Q: The target is a bacterial YdhG-like domain-containing protein.

Target sequence: MTSSPLPDIVVPAYDKYPAAIREKLLNLREMILDTAASIPAVGPIEEALKWGQPSFLTAKSKSGTTIRIDQVRENQGQYALYVHCQTNLLDQFRELYPTEFTYSGNRAILFNEKDNLATHALQHCISLALTYHLKKKQL

Starting minibinder: SRRVERAWNRLMSLAEIAETEAPGNPEFPRRVAEAARIYRAGGREAERLLRERYRELRRLLRRYRRRRAAQ

Backbone model:
């Protein structure tokens, strides 16, 4: 299967993850990139490391807020998708998908490596993050 | 533990705010890196140490905000 090549700058973070977690985080990466590609207003995604975490920025379009992904490091088989804590995105996610995900605070969706993803729900949440500033400007 | 995770997430929320307000300021990433080592190591003192790092980061951000307002 084809996947988008990892930029050299993010490779070290993915190399440090346990193999099973690395596979799950790479899957999240592909979902984020695919979702962005499906929305013309988002434009190209810039990938970077922020605090050692793979991060996805709408740097050219500025359409959205930064998405980060990472292992939950207490070696519990958990990983996470993070959005900026000052957004209302998690409130929106909880309202839309009250039973599909485990949420933490105002910034995190938590996943267990053993669980199947609610793929369509997650893609929708990703799209809301990637277009966050487009919707907010219209309000 | 849940307490350690909460302390870590509070610190990371503040780190996100600091990155937005003070991009490129090296003091914030350095403090977050120290906190990341504490989080990764875990242990009985991890929650306390992360709360200390949170307070230090908060003080740094408040100082940055005051200096910026004075310019």
């Amino acid at each position: 299967m084809t996947s988008s090549p990892l930029p050299d700058i993010v490779v070290p973070a993915y190399d440090k993850y346990p193999a099973a977690i690395r596979e799950k985080l790479l899957n999240l990466r592909e979902m984020i990139l695919d979702t962005a590609a499906s929305i013309p207003a988002v434009g190209p995604i810039e990938e970077a490391l922020k605090w050692g975490q793979p991060s996805f920025l709408t740097a050219k379009s500025k359409s959205g807020t930064t998405i980060r992904i990472d292992q939950v490091r207490e070696n519990q088989g958990q990983y996470a998708l993070y959005v900026h804590c000052q957004t209302n995105l998690l409130d929106q996610f909880r309202e839309l998908y009250p039973t599909e995900f485990t949420y933490s605070g105002n910034r995190a969706i938590l996943f267990n490596e053993k669980d199947n993803l609610a793929t369509h729900a997650l893609q929708h949440c990703i799209s809301l993050a990637l277009t966050y500033h487009l919707k907010k400007k219209q309000l | 533990s849940r307490r350690v995770e909460r302390a870590w997430n509070r610190l990371m929320s503040l780190a996100e705010i600091a990155e937005t307000e003070a991009p490129g300021n090296p003091e914030f990433p350095r403090r977050v890196a120290e906190a990341a080592r504490i989080y990764r190591a875990g242990g009985r003192e991890a929650e306390r140490l992360l709360r200390e790092r949170y307070r230090e980061l908060r003080r740094l951000l408040r100082r940055y905000r005051r200096r910026r307002a004075a310019q």

A: All structures and outcomes here come from a prediction model rather than measurement, and real binding may differ.

Q: What does E5Q do, in the binder's first helix?

A: It comes out behind in the prediction. E5 rests against the target's V72, and with glutamine the model cannot place the binder reliably. Glutamine is about the same size but neutral, so the charge may matter, although the V72 contact does not show why.

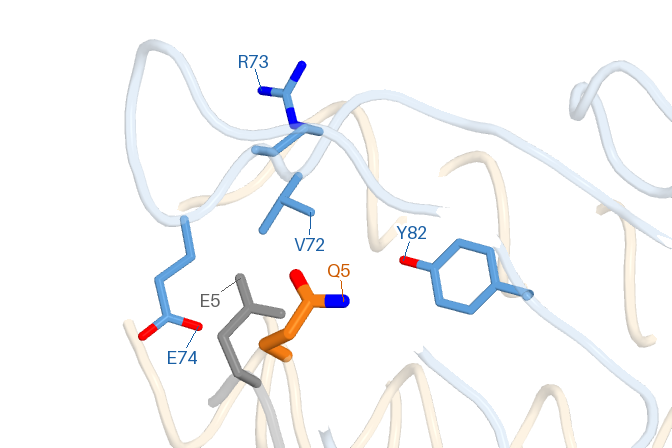
E5Q near target V72, R73, E74 and Y82, with the old side chain gray, the new one orange and target residues blue. Only one of the repeated predictions is pictured each time, with dashes for its possible hydrogen bonds; some don't hold up in repeat predictions, and the text doesn't count them.

Q: And E19L, farther along that helix?

A: Predicted affinity is far lower. E19 forms salt bridges with the target's K50 and R68 and lies against its W51. Leucine could offer the tryptophan a nonpolar surface but cannot pair with positive charges, which probably explains why no dependable binding arrangement emerges.

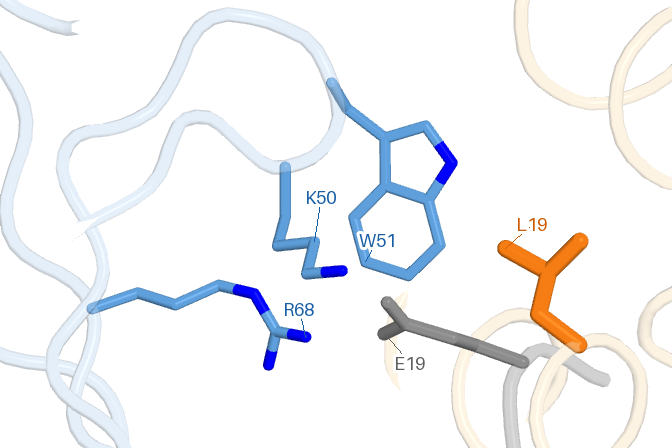
E19L with target K50, W51 and R68.

Q: How does E5L fare?

A: It scores below the baseline, which is still the starting design. Leucine might seem a natural neighbor for the target's V72, yet the binder's placement becomes uncertain. Neither a polar nor a nonpolar neutral residue stands in for this glutamate.

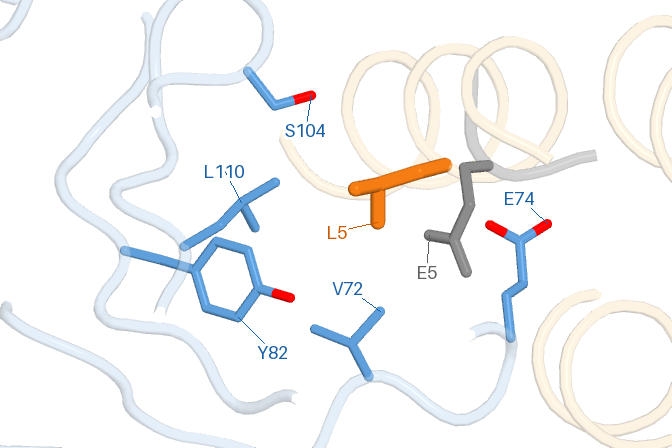
E5L with target V72, E74, Y82, S104 and L110.

Q: What about E19A?

A: It underperforms badly in silico, and the model cannot settle on a complex. Alanine is too small to crowd anything, so the likely problem is the one it shares with leucine: no carboxylate for the target's K50 and R68.

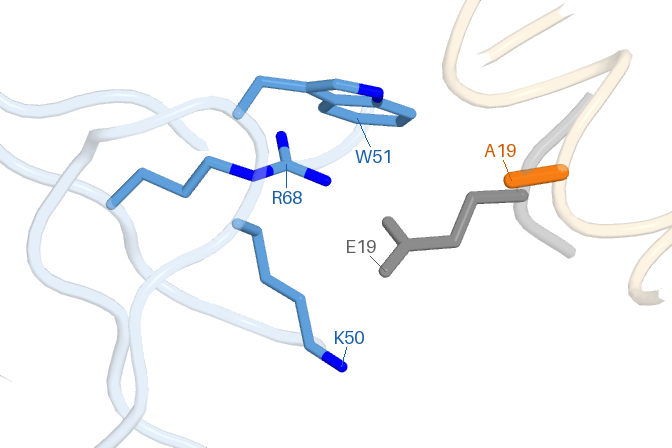
E19A beside target K50, W51 and R68.

Q: What happens with M12Q, in the middle of the first helix?

A: This change is predicted to improve binding, and it enters the baseline. Methionine lies against the target's W51. Glutamine keeps that contact, adds one with the target's R107, and hydrogen bonds to both Q53 and R107. Its amide can donate and accept hydrogen bonds, which seems to suit this partly aromatic, partly polar patch. The gain comes despite the binder losing S1's backbone hydrogen bond to target E74 and E16's salt bridge to target R68.

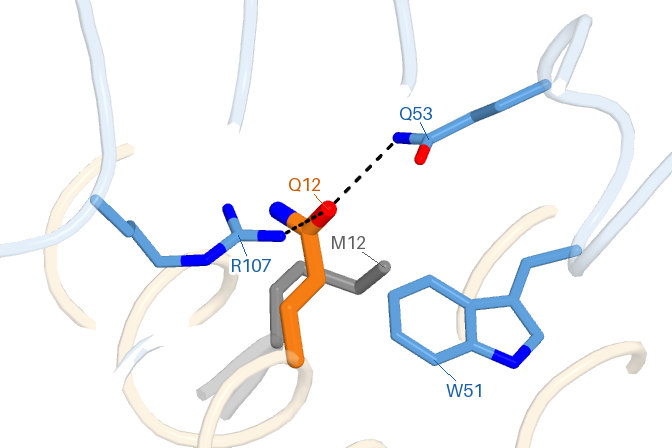
M12Q with target W51, Q53 and R107.

Q: With Q12 in place, what does E5Q do?

A: The mutant scores below the new baseline. Here E5 lies against the target's E74 and hydrogen bonds to its backbone, despite their like charges. Glutamine only grazes E74, and the binder's N9 loses its hydrogen bond to target R107. Those losses may outweigh any relief from charge repulsion.

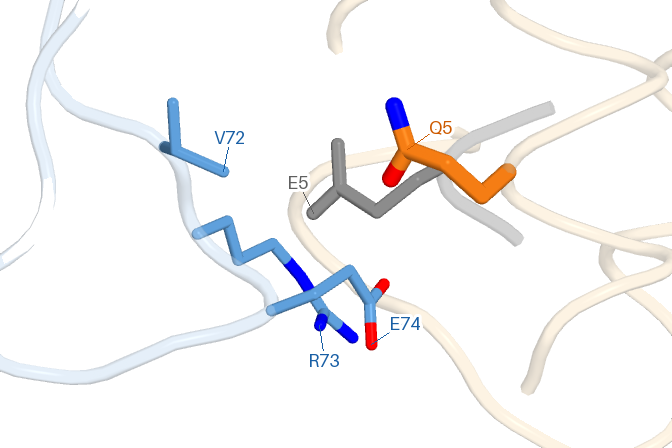
E5Q with target V72, R73 and E74.

Q: How about Y39D, in the binder's second helix?

A: Predicted affinity is lower. Y39 lies along the target's R73 and hydrogen bonds to its backbone, whereas the much shorter aspartate makes no lasting contact. The binder's R40 also gives up its hydrogen bond to the backbone of target W51, gaining a salt bridge with E74 but approaching the positive R73. Tyrosine's reach and ring appear more useful here than an opposite charge.

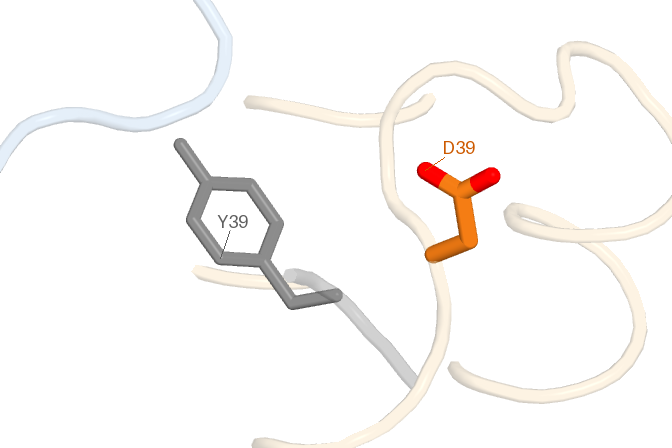
Y39D, with the old binder laid onto the new pose and no target residue close enough to draw.

Q: And I17L, back in the first helix?

A: It comes out behind in the prediction. I17 sits against the target's C85 and Q86, and with leucine the docking is unreliable. The two side chains have the same size and similar hydrophobicity, so the fit may depend on isoleucine's branching close to the backbone.

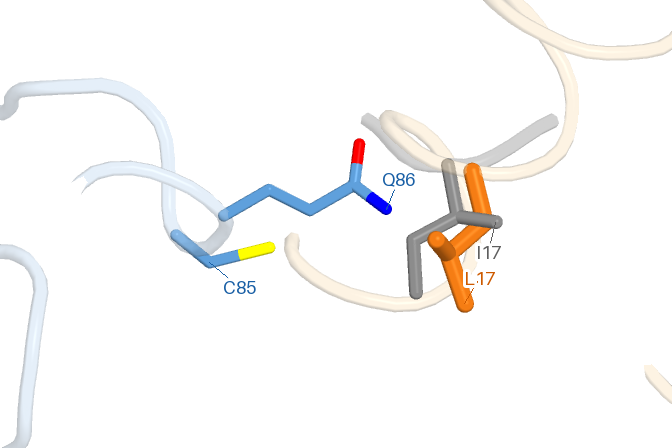
I17L next to target C85 and Q86.

Q: What is the result for Q12V?

A: It is predicted to impair binding. Valine still touches the target's W51 and R107 but cannot hydrogen bond to Q53 or R107. The binder's E16 regains its salt bridge with target R68, while E19 stops nestling against target K50 and R40 loses its bond to the W51 backbone. Nonpolar contact alone seems insufficient at position 12.

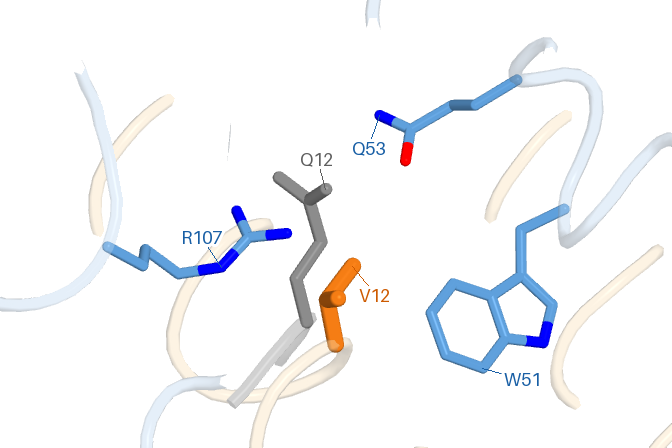
Q12V with target W51, Q53 and R107.

Q: And Q12L?

A: Leucine also scores below the baseline. It contacts the target's W51 and R107 without glutamine's hydrogen bonds, and the binder's E19 and R40 suffer the same losses as with valine. Since methionine, valine and leucine differ in shape yet all trail glutamine, the amide is the likely advantage.

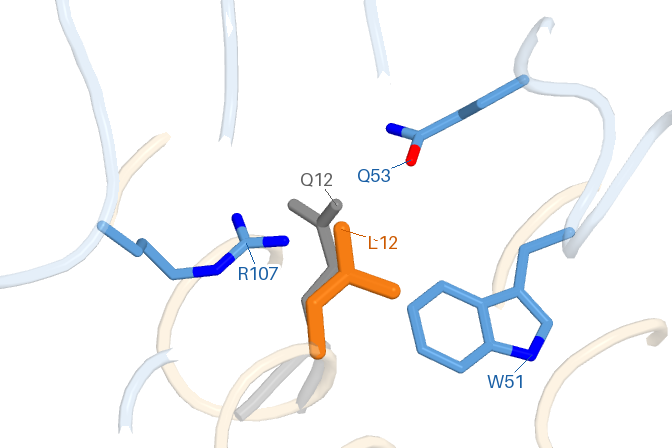
Q12L with target W51, Q53 and R107.

Q: What does R40K do, in the second helix?

A: It underperforms in silico. R40 lies against the target's G52 and hydrogen bonds to the backbones of W51 and G52. Lysine instead forms a salt bridge with target D70, and its backbone bonds to that of E74. The binder's E5 gains a salt bridge with target R73, but hydrogen bonds disappear from binder N9 to target R107, Q12 to Q53, and Y39 to the R73 backbone. Arginine's broad guanidinium group may hold the interface in register in a way that charge alone cannot.

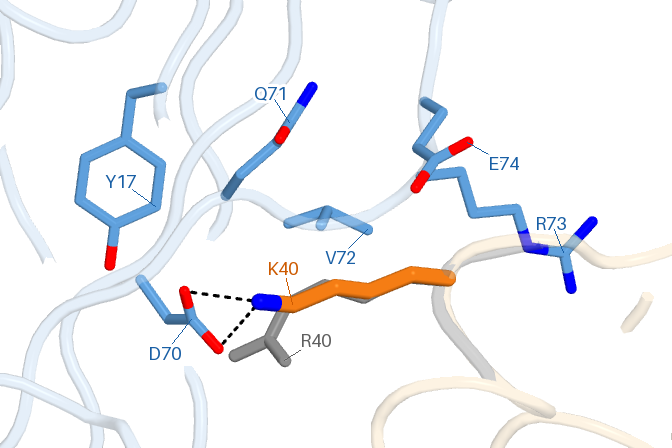
R40K, with the old binder laid onto the new pose, near target Y17, D70, Q71, V72, R73 and E74.

Q: How does E16Y, in the first helix, compare?

A: It falls far behind in the prediction. E16 touches the target's W51, H84 and C85 and forms a salt bridge with R107. It also hydrogen bonds to the C85 backbone and, through its own backbone, to H84. With tyrosine, the model finds no trustworthy arrangement. A bulky, neutral ring probably cannot serve this close polar network.

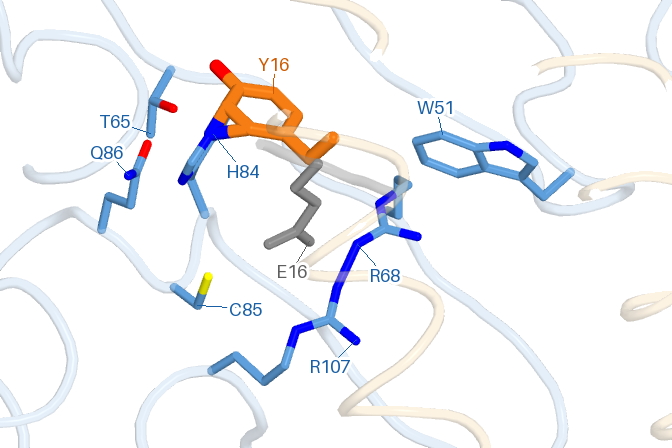
E16Y among target W51, T65, R68, H84, C85, Q86 and R107.

Q: What about G24D, in the binder's loop between those helices?

A: It outperforms the baseline in silico and is carried forward with Q12. Neither glycine nor aspartate makes a persistent contact with the target, so the contacts do not explain the gain. Aspartate might restrain the loop or favorably shift the binder's charge, but that is conjecture.

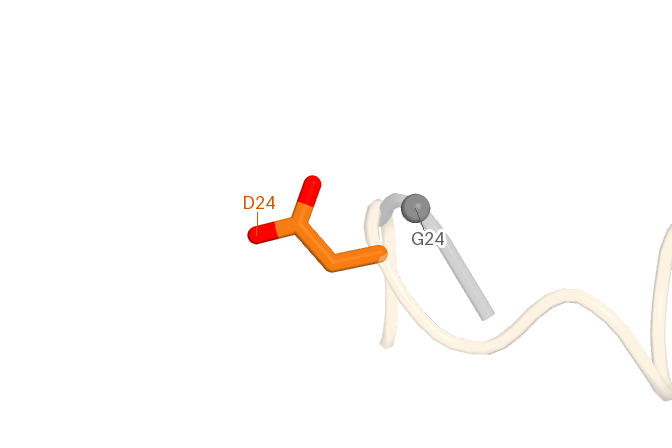
G24D, with no target residue close enough to draw.

Q: What does E19F give?

A: Predicted affinity is much lower. In this baseline E19 lies against the target's K50 and forms salt bridges with K50 and R68; with phenylalanine, the complex is poorly defined. Small, branched and aromatic replacements all fare badly, which points to the negative charge as the important feature.

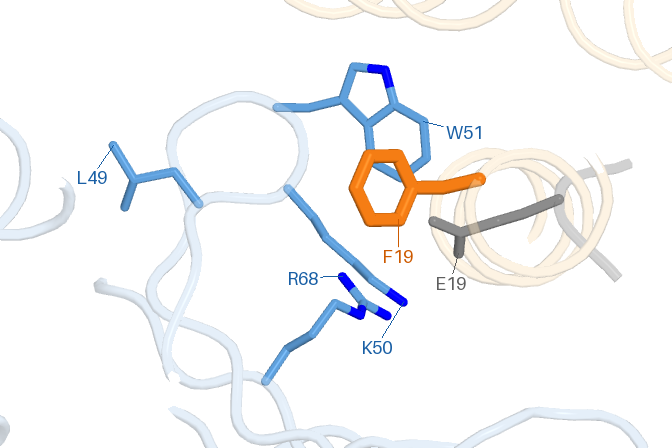
E19F with target L49, K50, W51 and R68.

Q: And I17F?

A: It scores far below the baseline. Phenylalanine keeps contact with the target's Q86 but loses C85, and the binder's E19 no longer rests against target K50. Taken with leucine, this suggests a site that favors isoleucine's particular shape over general hydrophobicity.

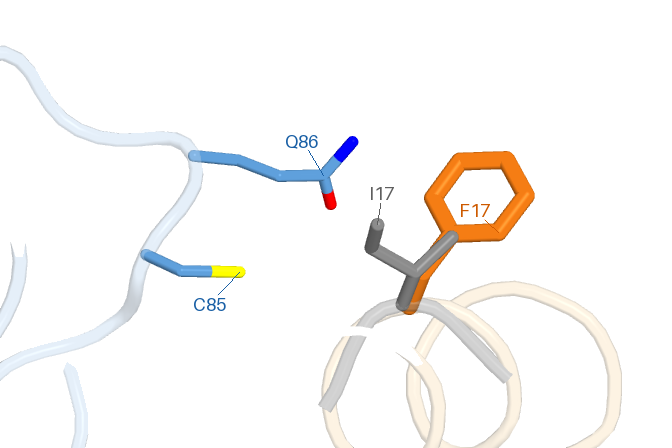
I17F beside target C85 and Q86.

Q: How does V32A, in the second helix, turn out?

A: It comes out ahead in the prediction and joins Q12 and D24 in the baseline. Both valine and alanine touch the target's W51, and the binder's E19 loses its snug contact with target K50, so no new contact accounts for the gain. Alanine may leave the tryptophan more room, and it generally favors helices more than valine does.

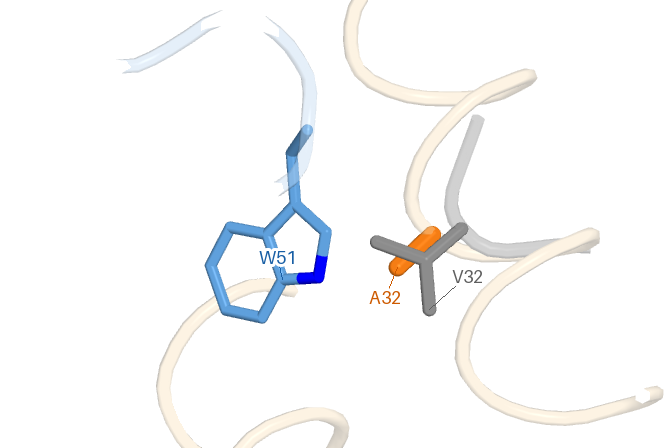
V32A next to target W51.

Q: What is the effect of E16K?

A: It is predicted to impair binding severely. Glutamate's salt bridge with the target's R107 and its bonds to H84 and C85 give way to an uncertain placement. Lysine would bring a positive charge toward R107 and, like tyrosine, lacks the carboxylate that this site appears to need.

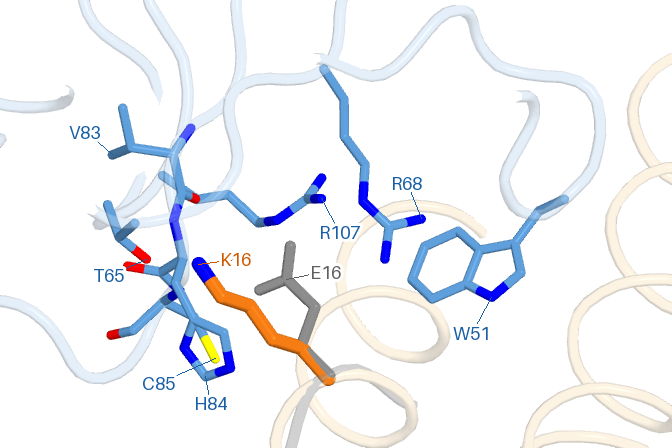
E16K, laid onto the earlier design's pose, with target W51, T65, R68, V83, H84, C85 and R107.

Q: And R40N?

A: The mutant underperforms by a wide margin in silico. In this baseline R40 hydrogen bonds to the backbone of the target's W51, touches G52 and forms a salt bridge with D70. With asparagine, only a bond from its backbone to target R73 is seen. Lysine keeps the charge and much of the length, while asparagine keeps neither, which may explain the larger drop.

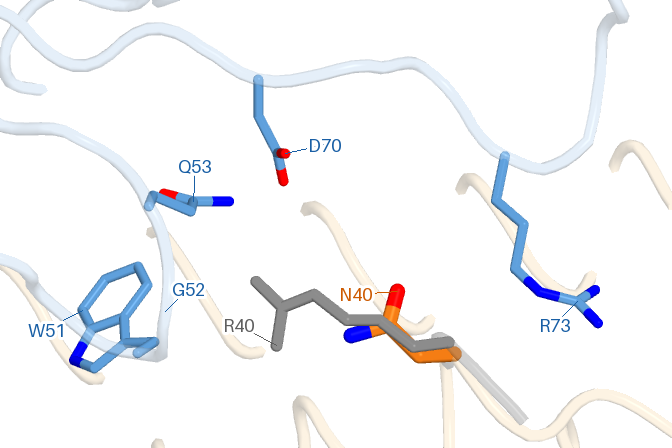
R40N with target W51, G52, Q53, D70 and R73.

Q: Which design is best overall?

A: The one carrying M12Q, G24D and V32A. It scores far above the starting design, and its interface is predicted with confidence.

Final sequence: SRRVERAWNRLQSLAEIAETEAPDNPEFPRRAAEAARIYRAGGREAERLLRERYRELRRLLRRYRRRRAAQ

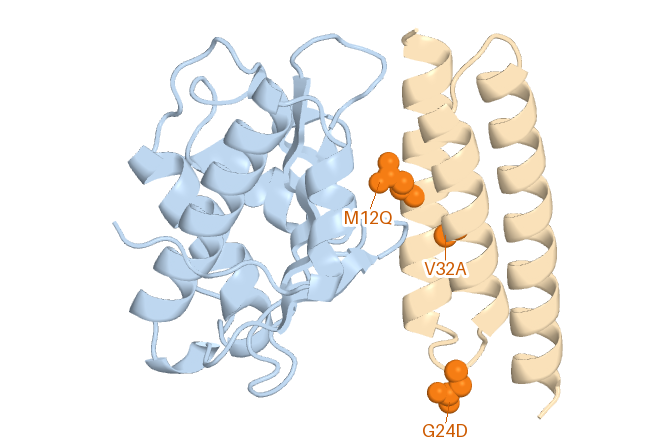
The final complex, with the target pale blue, the binder pale orange and the side chains that differ from the start as orange spheres.

Q: What does this target want from a binder?

A: The predictions favor a binder that surrounds the target's W51 and satisfies the polar groups around it. Binder Q12, A15, E16, A32 and A36 all touch that tryptophan. Position 12 does best with glutamine, bonding to target Q53 and R107, and position 32 does better with alanine than valine.

Glutamates at binder positions 16 and 19 appear essential, the first for target R107, H84 and C85, the second for R68 and, in earlier designs, K50. Isoleucine at 17 suits target C85 and Q86, with binder S13 and T20 contacting C85 and H84 respectively. On the second helix, the predictions favor tyrosine at 39 against target R73, and arginine at 40 reaching the W51 backbone, G52 and D70. They also prefer glutamate at 5 and aspartate at 24, for less clear reasons.

The changes to avoid, as predicted, are removing or reversing the charges at 16 and 19, putting a nonpolar residue at 12, enlarging 17, and shortening 39 or 40. Even conservative swaps such as E5Q, I17L and R40K lower predicted affinity.